Interviewer: The target is the lipopolysaccharide transport periplasmic protein LptA.

Target sequence: MAWALPEDRDLPVDIVSDTGEYFQEEGYGIYTGNVVLTQGTLEIKADKATFYLKEGALDYVVAESLQKGKLIKIKYLPNHDDPWVFGEGKTLHYYPNKELLTLLTNAEVIQANDVVKAEQIDYRLDTKKVTASRSKKEQIKITIQTGKGAK

Starting minibinder: MVFRGRVRKSKLPELRKLVRRLGKRYKILLLAFALDGDYYVYDIFISNEYVLSEEEVREIERELEEVAQ

Here is the predicted structure of the unmutated complex.
Amino acid sequence: MAWALPEDRDLPVDIVSDTGEYFQEEGYGIYTGNVVLTQGTLEIKADKATFYLKEGALDYVVAESLQKGKLIKIKYLPNHDDPWVFGEGKTLHYYPNKELLTLLTNAEVIQANDVVKAEQIDYRLDTKKVTASRSKKEQIKITIQTGKGAK
Amino acid sequence: MVFRGRVRKSKLPELRKLVRRLGKRYKILLLAFALDGDYYVYDIFISNEYVLSEEEVREIERELEEVAQ
């Protein structure tokens, strides 16, 4: 394991899968089947991963479970002295430039004795902050119900 | 820039070591591997922040081919 707890994000993303294609002109790649994505101590296991390049840089990655009852498995070491963070969810979005992981649908994050379960969990790699939220659809309905647009 | 090729499954650790060494000189964005029988088909993406000379490209290709054998 390379030393790089704050430097994990400086390491390349490494994807291994059963099948995959890179669409050079469109700037994305799709990798399917027993996907293992790593970047330093970050590890994501999924059924499918799609990466998007923009302006010569990695823009973001989407990882997905494609099987009923199966969740993506994530682990990450925030700092050398911290407990490992474990995560689960149906879909994961990784935005390296924002240092943000977003877990969607049946999301769970565990660190030591702390457990967070929600429809969406956002994890900030830089601040180590965890934010749980309900679906975006509910947030839109709540705003309409409160009449925030009066004025 | 992307470097494409094939590497035997048993040589994947050696390929990763080579890429780690290249990462000391270049910004490596992504390595992607897909199975093809006894091989992985690889794509190695280097940031365009560093303009590679023709000589550097040939040397990288030579090192990749040597590991892939």

Designer: All structures and binding outcomes here are computed predictions, not measurements.

Interviewer: What does L31V+F33N do in the first trial?

Designer: Predicted binding is about the same. Both positions lie in the binder's second strand and keep their backbone hydrogen bonds to target V13, I15 and S17. Their packing against target P12 and D14 is lost, while N33 still touches target V16. The preserved strand pairing may explain the tolerance. The starting design stays.

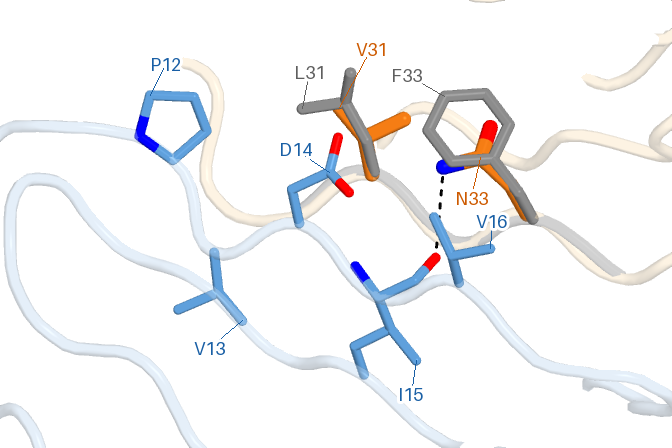
L31V+F33N beside target P12 through V16, with old side chains in gray, new ones in orange and target residues in blue. In every panel, a dashed line is a polar contact in that particular model; only those that persist from model to model count as bonds in the text.

Interviewer: And F33A+F45I?

Designer: It ranks better and becomes the best design so far. A33 gives up packing against target D14 and V16 but keeps the backbone pairing. In the third strand, I45 covers target Y22, F51 and L53, as phenylalanine does. The binder's first helix gains contacts, L12 with target V16 and R16 with target T38, perhaps because alanine leaves room. Neither edit can be credited alone.

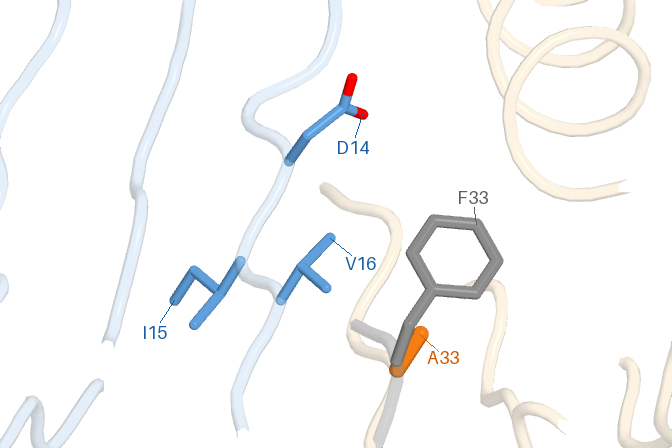
F33A beside target D14, I15 and V16.

Interviewer: With those carried forward, how does R4S+L12D fare?

Designer: There is a large predicted loss. S4, in the first strand, loses arginine's glancing contact with target Y22 and Q24, and D12 no longer reaches target V16. A charged aspartate is probably a poor partner for that valine, though the edits are not separated.

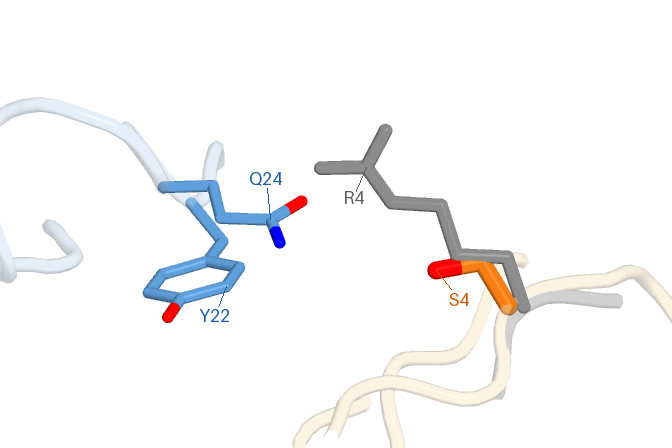
R4S near target Y22 and Q24.

Interviewer: What about R4N+L12V at the same positions?

Designer: Predicted binding is again much weaker. Neither new side chain keeps a lasting contact. Valine is hydrophobic but shorter than leucine, so reach may matter at binder position 12 as well as chemistry.

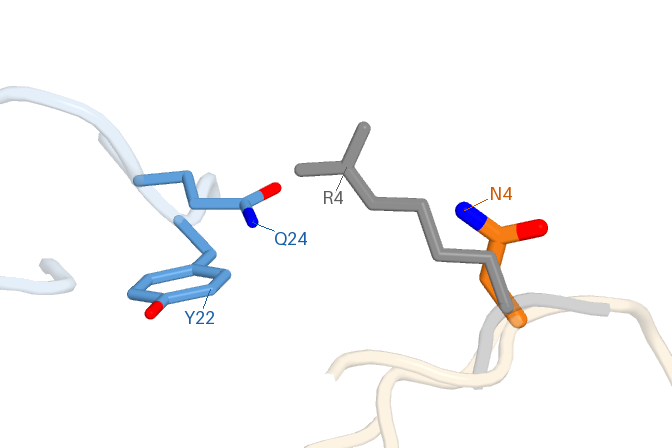
R4N near target Y22 and Q24.

Interviewer: What comes of G23A+L31R?

Designer: The ranking hardly moves, and neither edit is kept. A23 in the helix rests against target P12, and R31 replaces packing against target D14 with a salt bridge. Binder R16 and S47 lose hydrogen bonds, which may offset those additions.

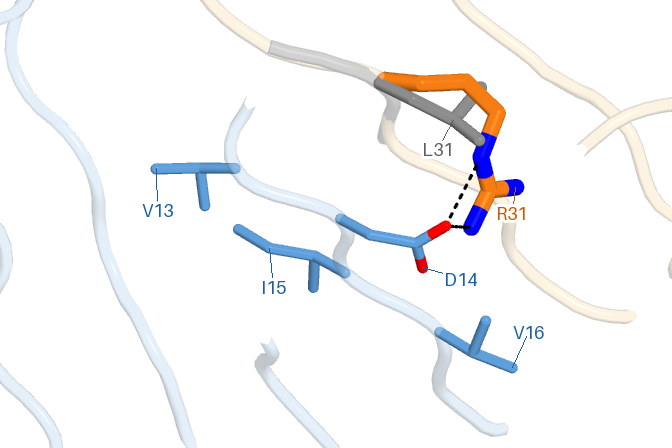
L31R beside target V13 through V16.

Interviewer: How does R16Y+L30Y+L35M+S47H compare?

Designer: The modelled interface deteriorates, and the binder shifts. Y16 trades the salt bridge to target D14 for a hydrogen bond and packing. Y30 pairs with the target backbone but leaves the hydrophobic patch of target V13, I15 and F51. In the loops, M35 loses its hold on target S17 and D18, while H47 touches target A57 instead of bonding to target G56. Any of these could contribute.

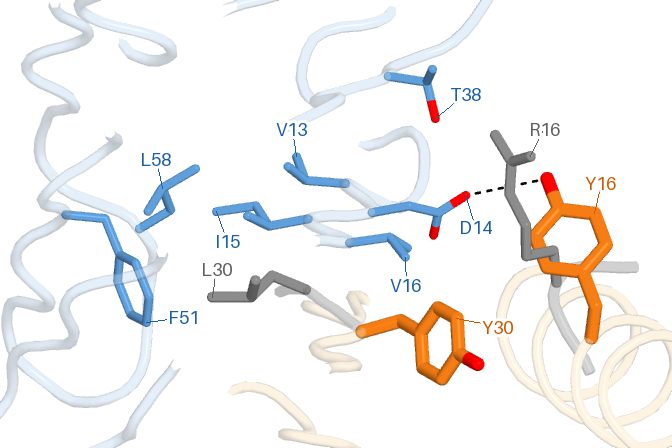
R16Y+L30Y with target V13, D14, I15, T38 and F51.

Interviewer: And V2I+L30K+L31F+L35M?

Designer: It ranks far worse. The binder has no reliable placement, so there are no new contacts to read. One plausible cause is that lysine puts a charge where L30 meets the hydrophobic target V13, I15 and F51.

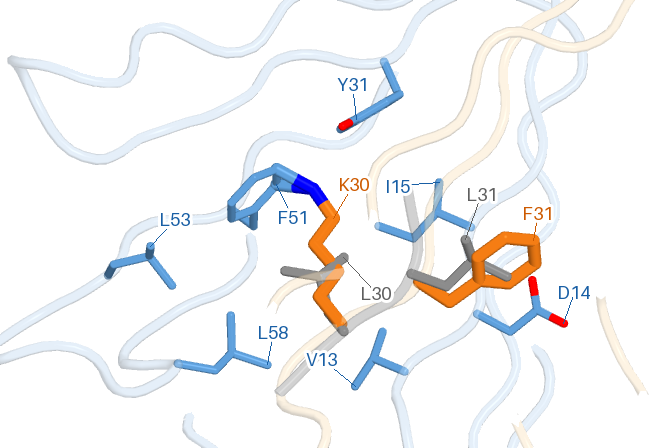
L30K+L31F with target V13, D14, I15 and F51.

Interviewer: What happens with G23E+A33Y?

Designer: The pair is computed to be strongly unfavorable. E23 touches target P12 and Y33 lies against target D14 and V16, yet the helix loses contacts made by L12, R16 and V19. My inference is that a ring at position 33 crowds the helix, although the glutamate may also contribute.

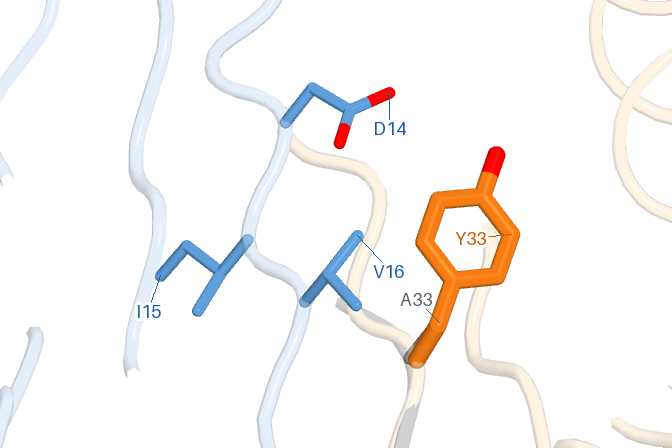
A33Y beside target D14, I15 and V16.

Interviewer: What about I28A+L30M+A32L+A33M, all in the second strand?

Designer: Predicted binding is weaker. The strand slips by one residue, so A28, M30 and L32 now pair with the target backbone. M33 meets target T19 and G20, and binder L29 takes over packing against target V13 and I15. Binder V2, L12 and R16 lose contacts, which the new arrangement may not repay.

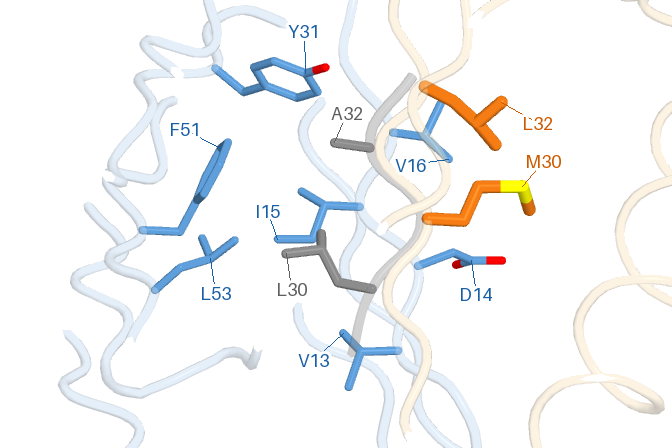
L30M+A32L with target V13 through V16, Y31 and F51.

Interviewer: How does V2H+R16T turn out?

Designer: It ties, roughly, with the best design so far. H2 keeps the packing against target Y22 and Q24 and adds a hydrogen bond to the latter. The short T16 loses the salt bridge to target D14 and the bond to target T38. These effects may cancel, or each may be small.

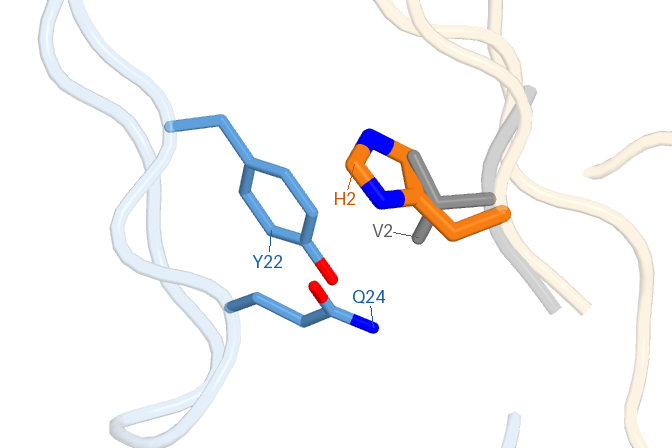
V2H beside target Y22 and Q24.

Interviewer: And R16Y+Y40Q?

Designer: There is no clear predicted gain or loss. Y16 gives up arginine's polar contacts and leans on target V16, which Q40 in the third strand now only grazes. The binder shifts, and its K27 forms a salt bridge with target D10, possibly compensating.

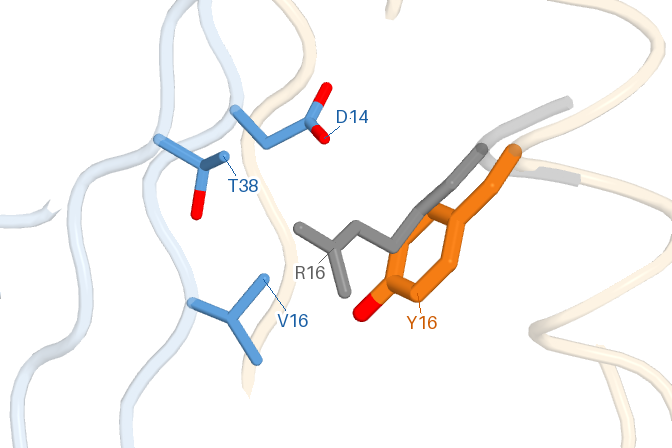
R16Y near target D14, V16 and T38.

Interviewer: What does L29V+A34I+S47A+E49D do?

Designer: That design ranks worse. V29 keeps its backbone bond but touches target L58 instead of A57, and I34 keeps alanine's partners. A47 cannot make serine's hydrogen bond to target G56, and position 49 stays off the interface. Binder L35 also loses its backbone bond to target D18, and helix contacts drop away, so the cost may be spread out.

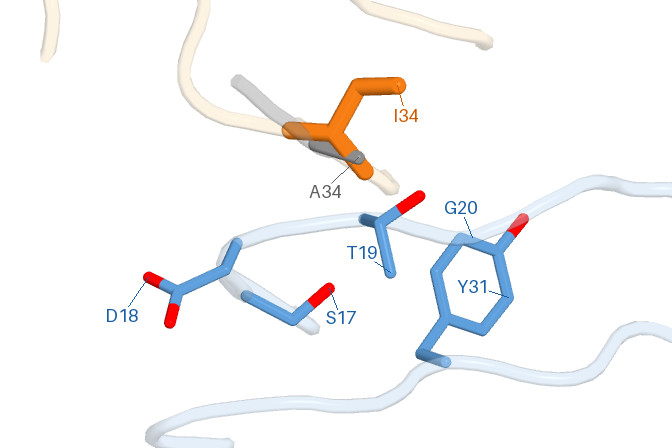
A34I with target S17 through G20 and Y31.

Interviewer: Where does L12A+R16D+A33I+L35I land?

Designer: Predicted binding is far weaker. The binder cannot be placed with any certainty, so only the old contacts offer clues. Alanine may be too short to reach target V16, and aspartate puts a negative charge where arginine pairs with the negative target D14. The two isoleucines also alter positions that bond to the target backbone, so no single cause stands out.

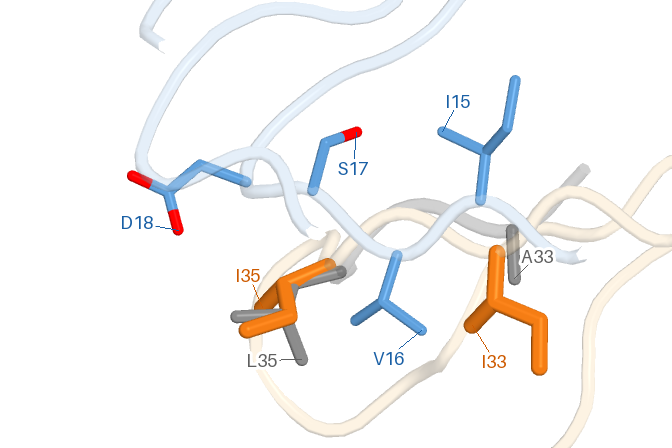
A33I+L35I with target I15 through D18.

Interviewer: And R4Y+A34I?

Designer: Predicted binding is essentially unchanged. Y4 makes no lasting contact, and I34 again sits against target T19, G20 and Y31. This suggests that isoleucine is tolerated there. It also hints that the earlier losses with edits at binder positions 4 and 12 owe more to replacing L12. The best design so far still carries only F33A+F45I.

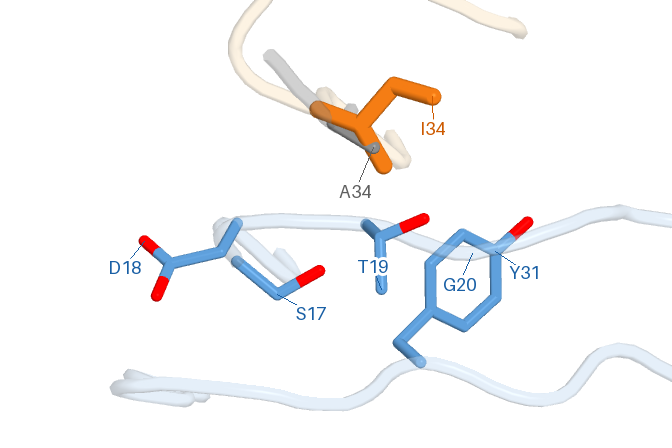
A34I beside target S17 through G20 and Y31.

Interviewer: How does G23A+D43N fare?

Designer: The modelled interface improves, making this the best design so far. A23 rests against target P12, which glycine only brushes. In the third strand, N43 keeps aspartate's packing against target Y22 and adds a hydrogen bond to target Y31. A neutral amide may suit those aromatic neighbors better than a charge does. G23A brings no predicted gain alongside L31R, which hints at D43N, but neither edit is tested alone.

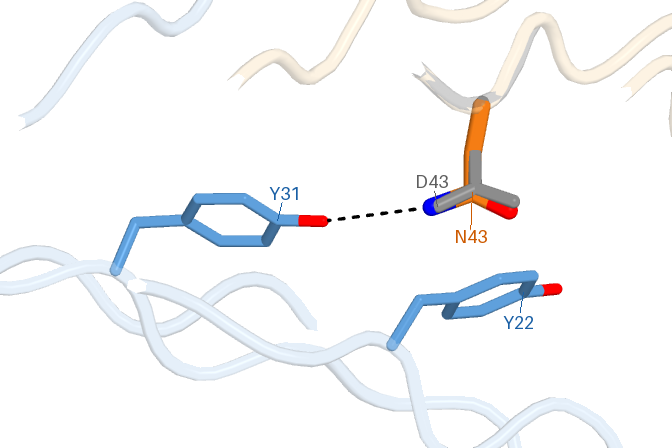
D43N beside target Y22 and Y31.

Interviewer: Building on that, what does A23G+I28V+G37E+N48K do?

Designer: Predicted binding is stronger, and all four edits are kept. The restored G23 eases off target P12, and E37, in a loop, has no lasting contact. In another loop, K48 trades asparagine's contact with target G56 for packing and a backbone hydrogen bond with target E55. V28 leaves target P12 and bonds to the backbone of target V13, as the strand pairing moves over by one residue and binder L29 settles against target V13 and I15. A similar slip accompanies earlier predicted losses, so it cannot explain the gain by itself.

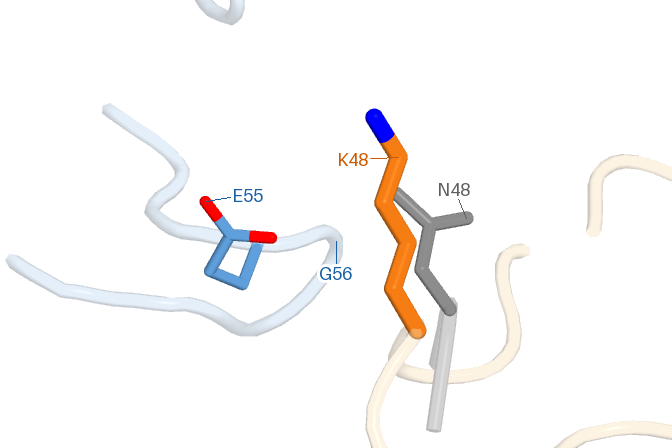
N48K beside target E55 and G56.

Interviewer: Which design is best overall?

Designer: That last one, which ranks far better than the start and has a confidently predicted interface. It carries I28V+F33A+G37E+D43N+F45I+N48K.

Final minibinder: MVFRGRVRKSKLPELRKLVRRLGKRYKVLLLAAALDEDYYVYNIIISKEYVLSEEEVREIERELEEVAQ

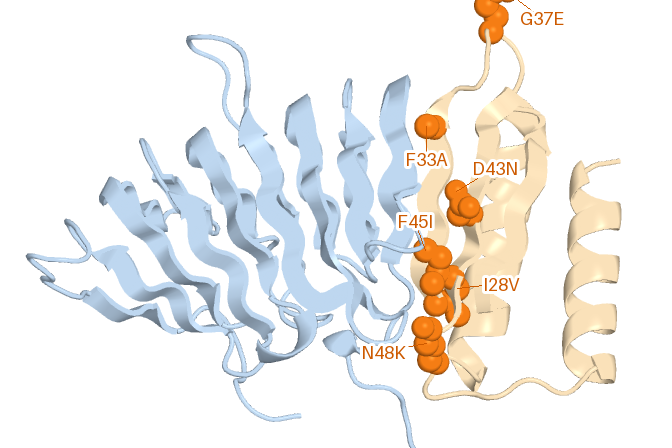
The final complex, with the target in pale blue, the binder in pale orange and side chains that differ from the start as orange spheres.

Interviewer: What does this target want from a binder?

Designer: The predictions favor a strand that pairs with the target backbone from V13 to D18, here through binder V28, L30, A32 and A34. Between them, binder L29 and L31 lay hydrophobic side chains over target V13, I15, Y22, Y31 and F51, and binder I45 extends that cover to target L53. The better designs have a small side chain at binder position 33, and the best has a neutral amide at 43.

On the other face of the paired strands, the predictions favor leucine at binder position 12, which joins binder Y40 against target V16. Every trial replacing that leucine ranks far worse, though always with other edits. Binder R16 and K27 form salt bridges with target D14 and D10, but R16 appears replaceable, and binder K48 adds a backbone bond at the edge.

The likely things to avoid, all inferred from combined edits, are a short or charged residue at binder position 12, an acid facing target D14, a charge aimed at the hydrophobic patch, and bulk at binder position 33.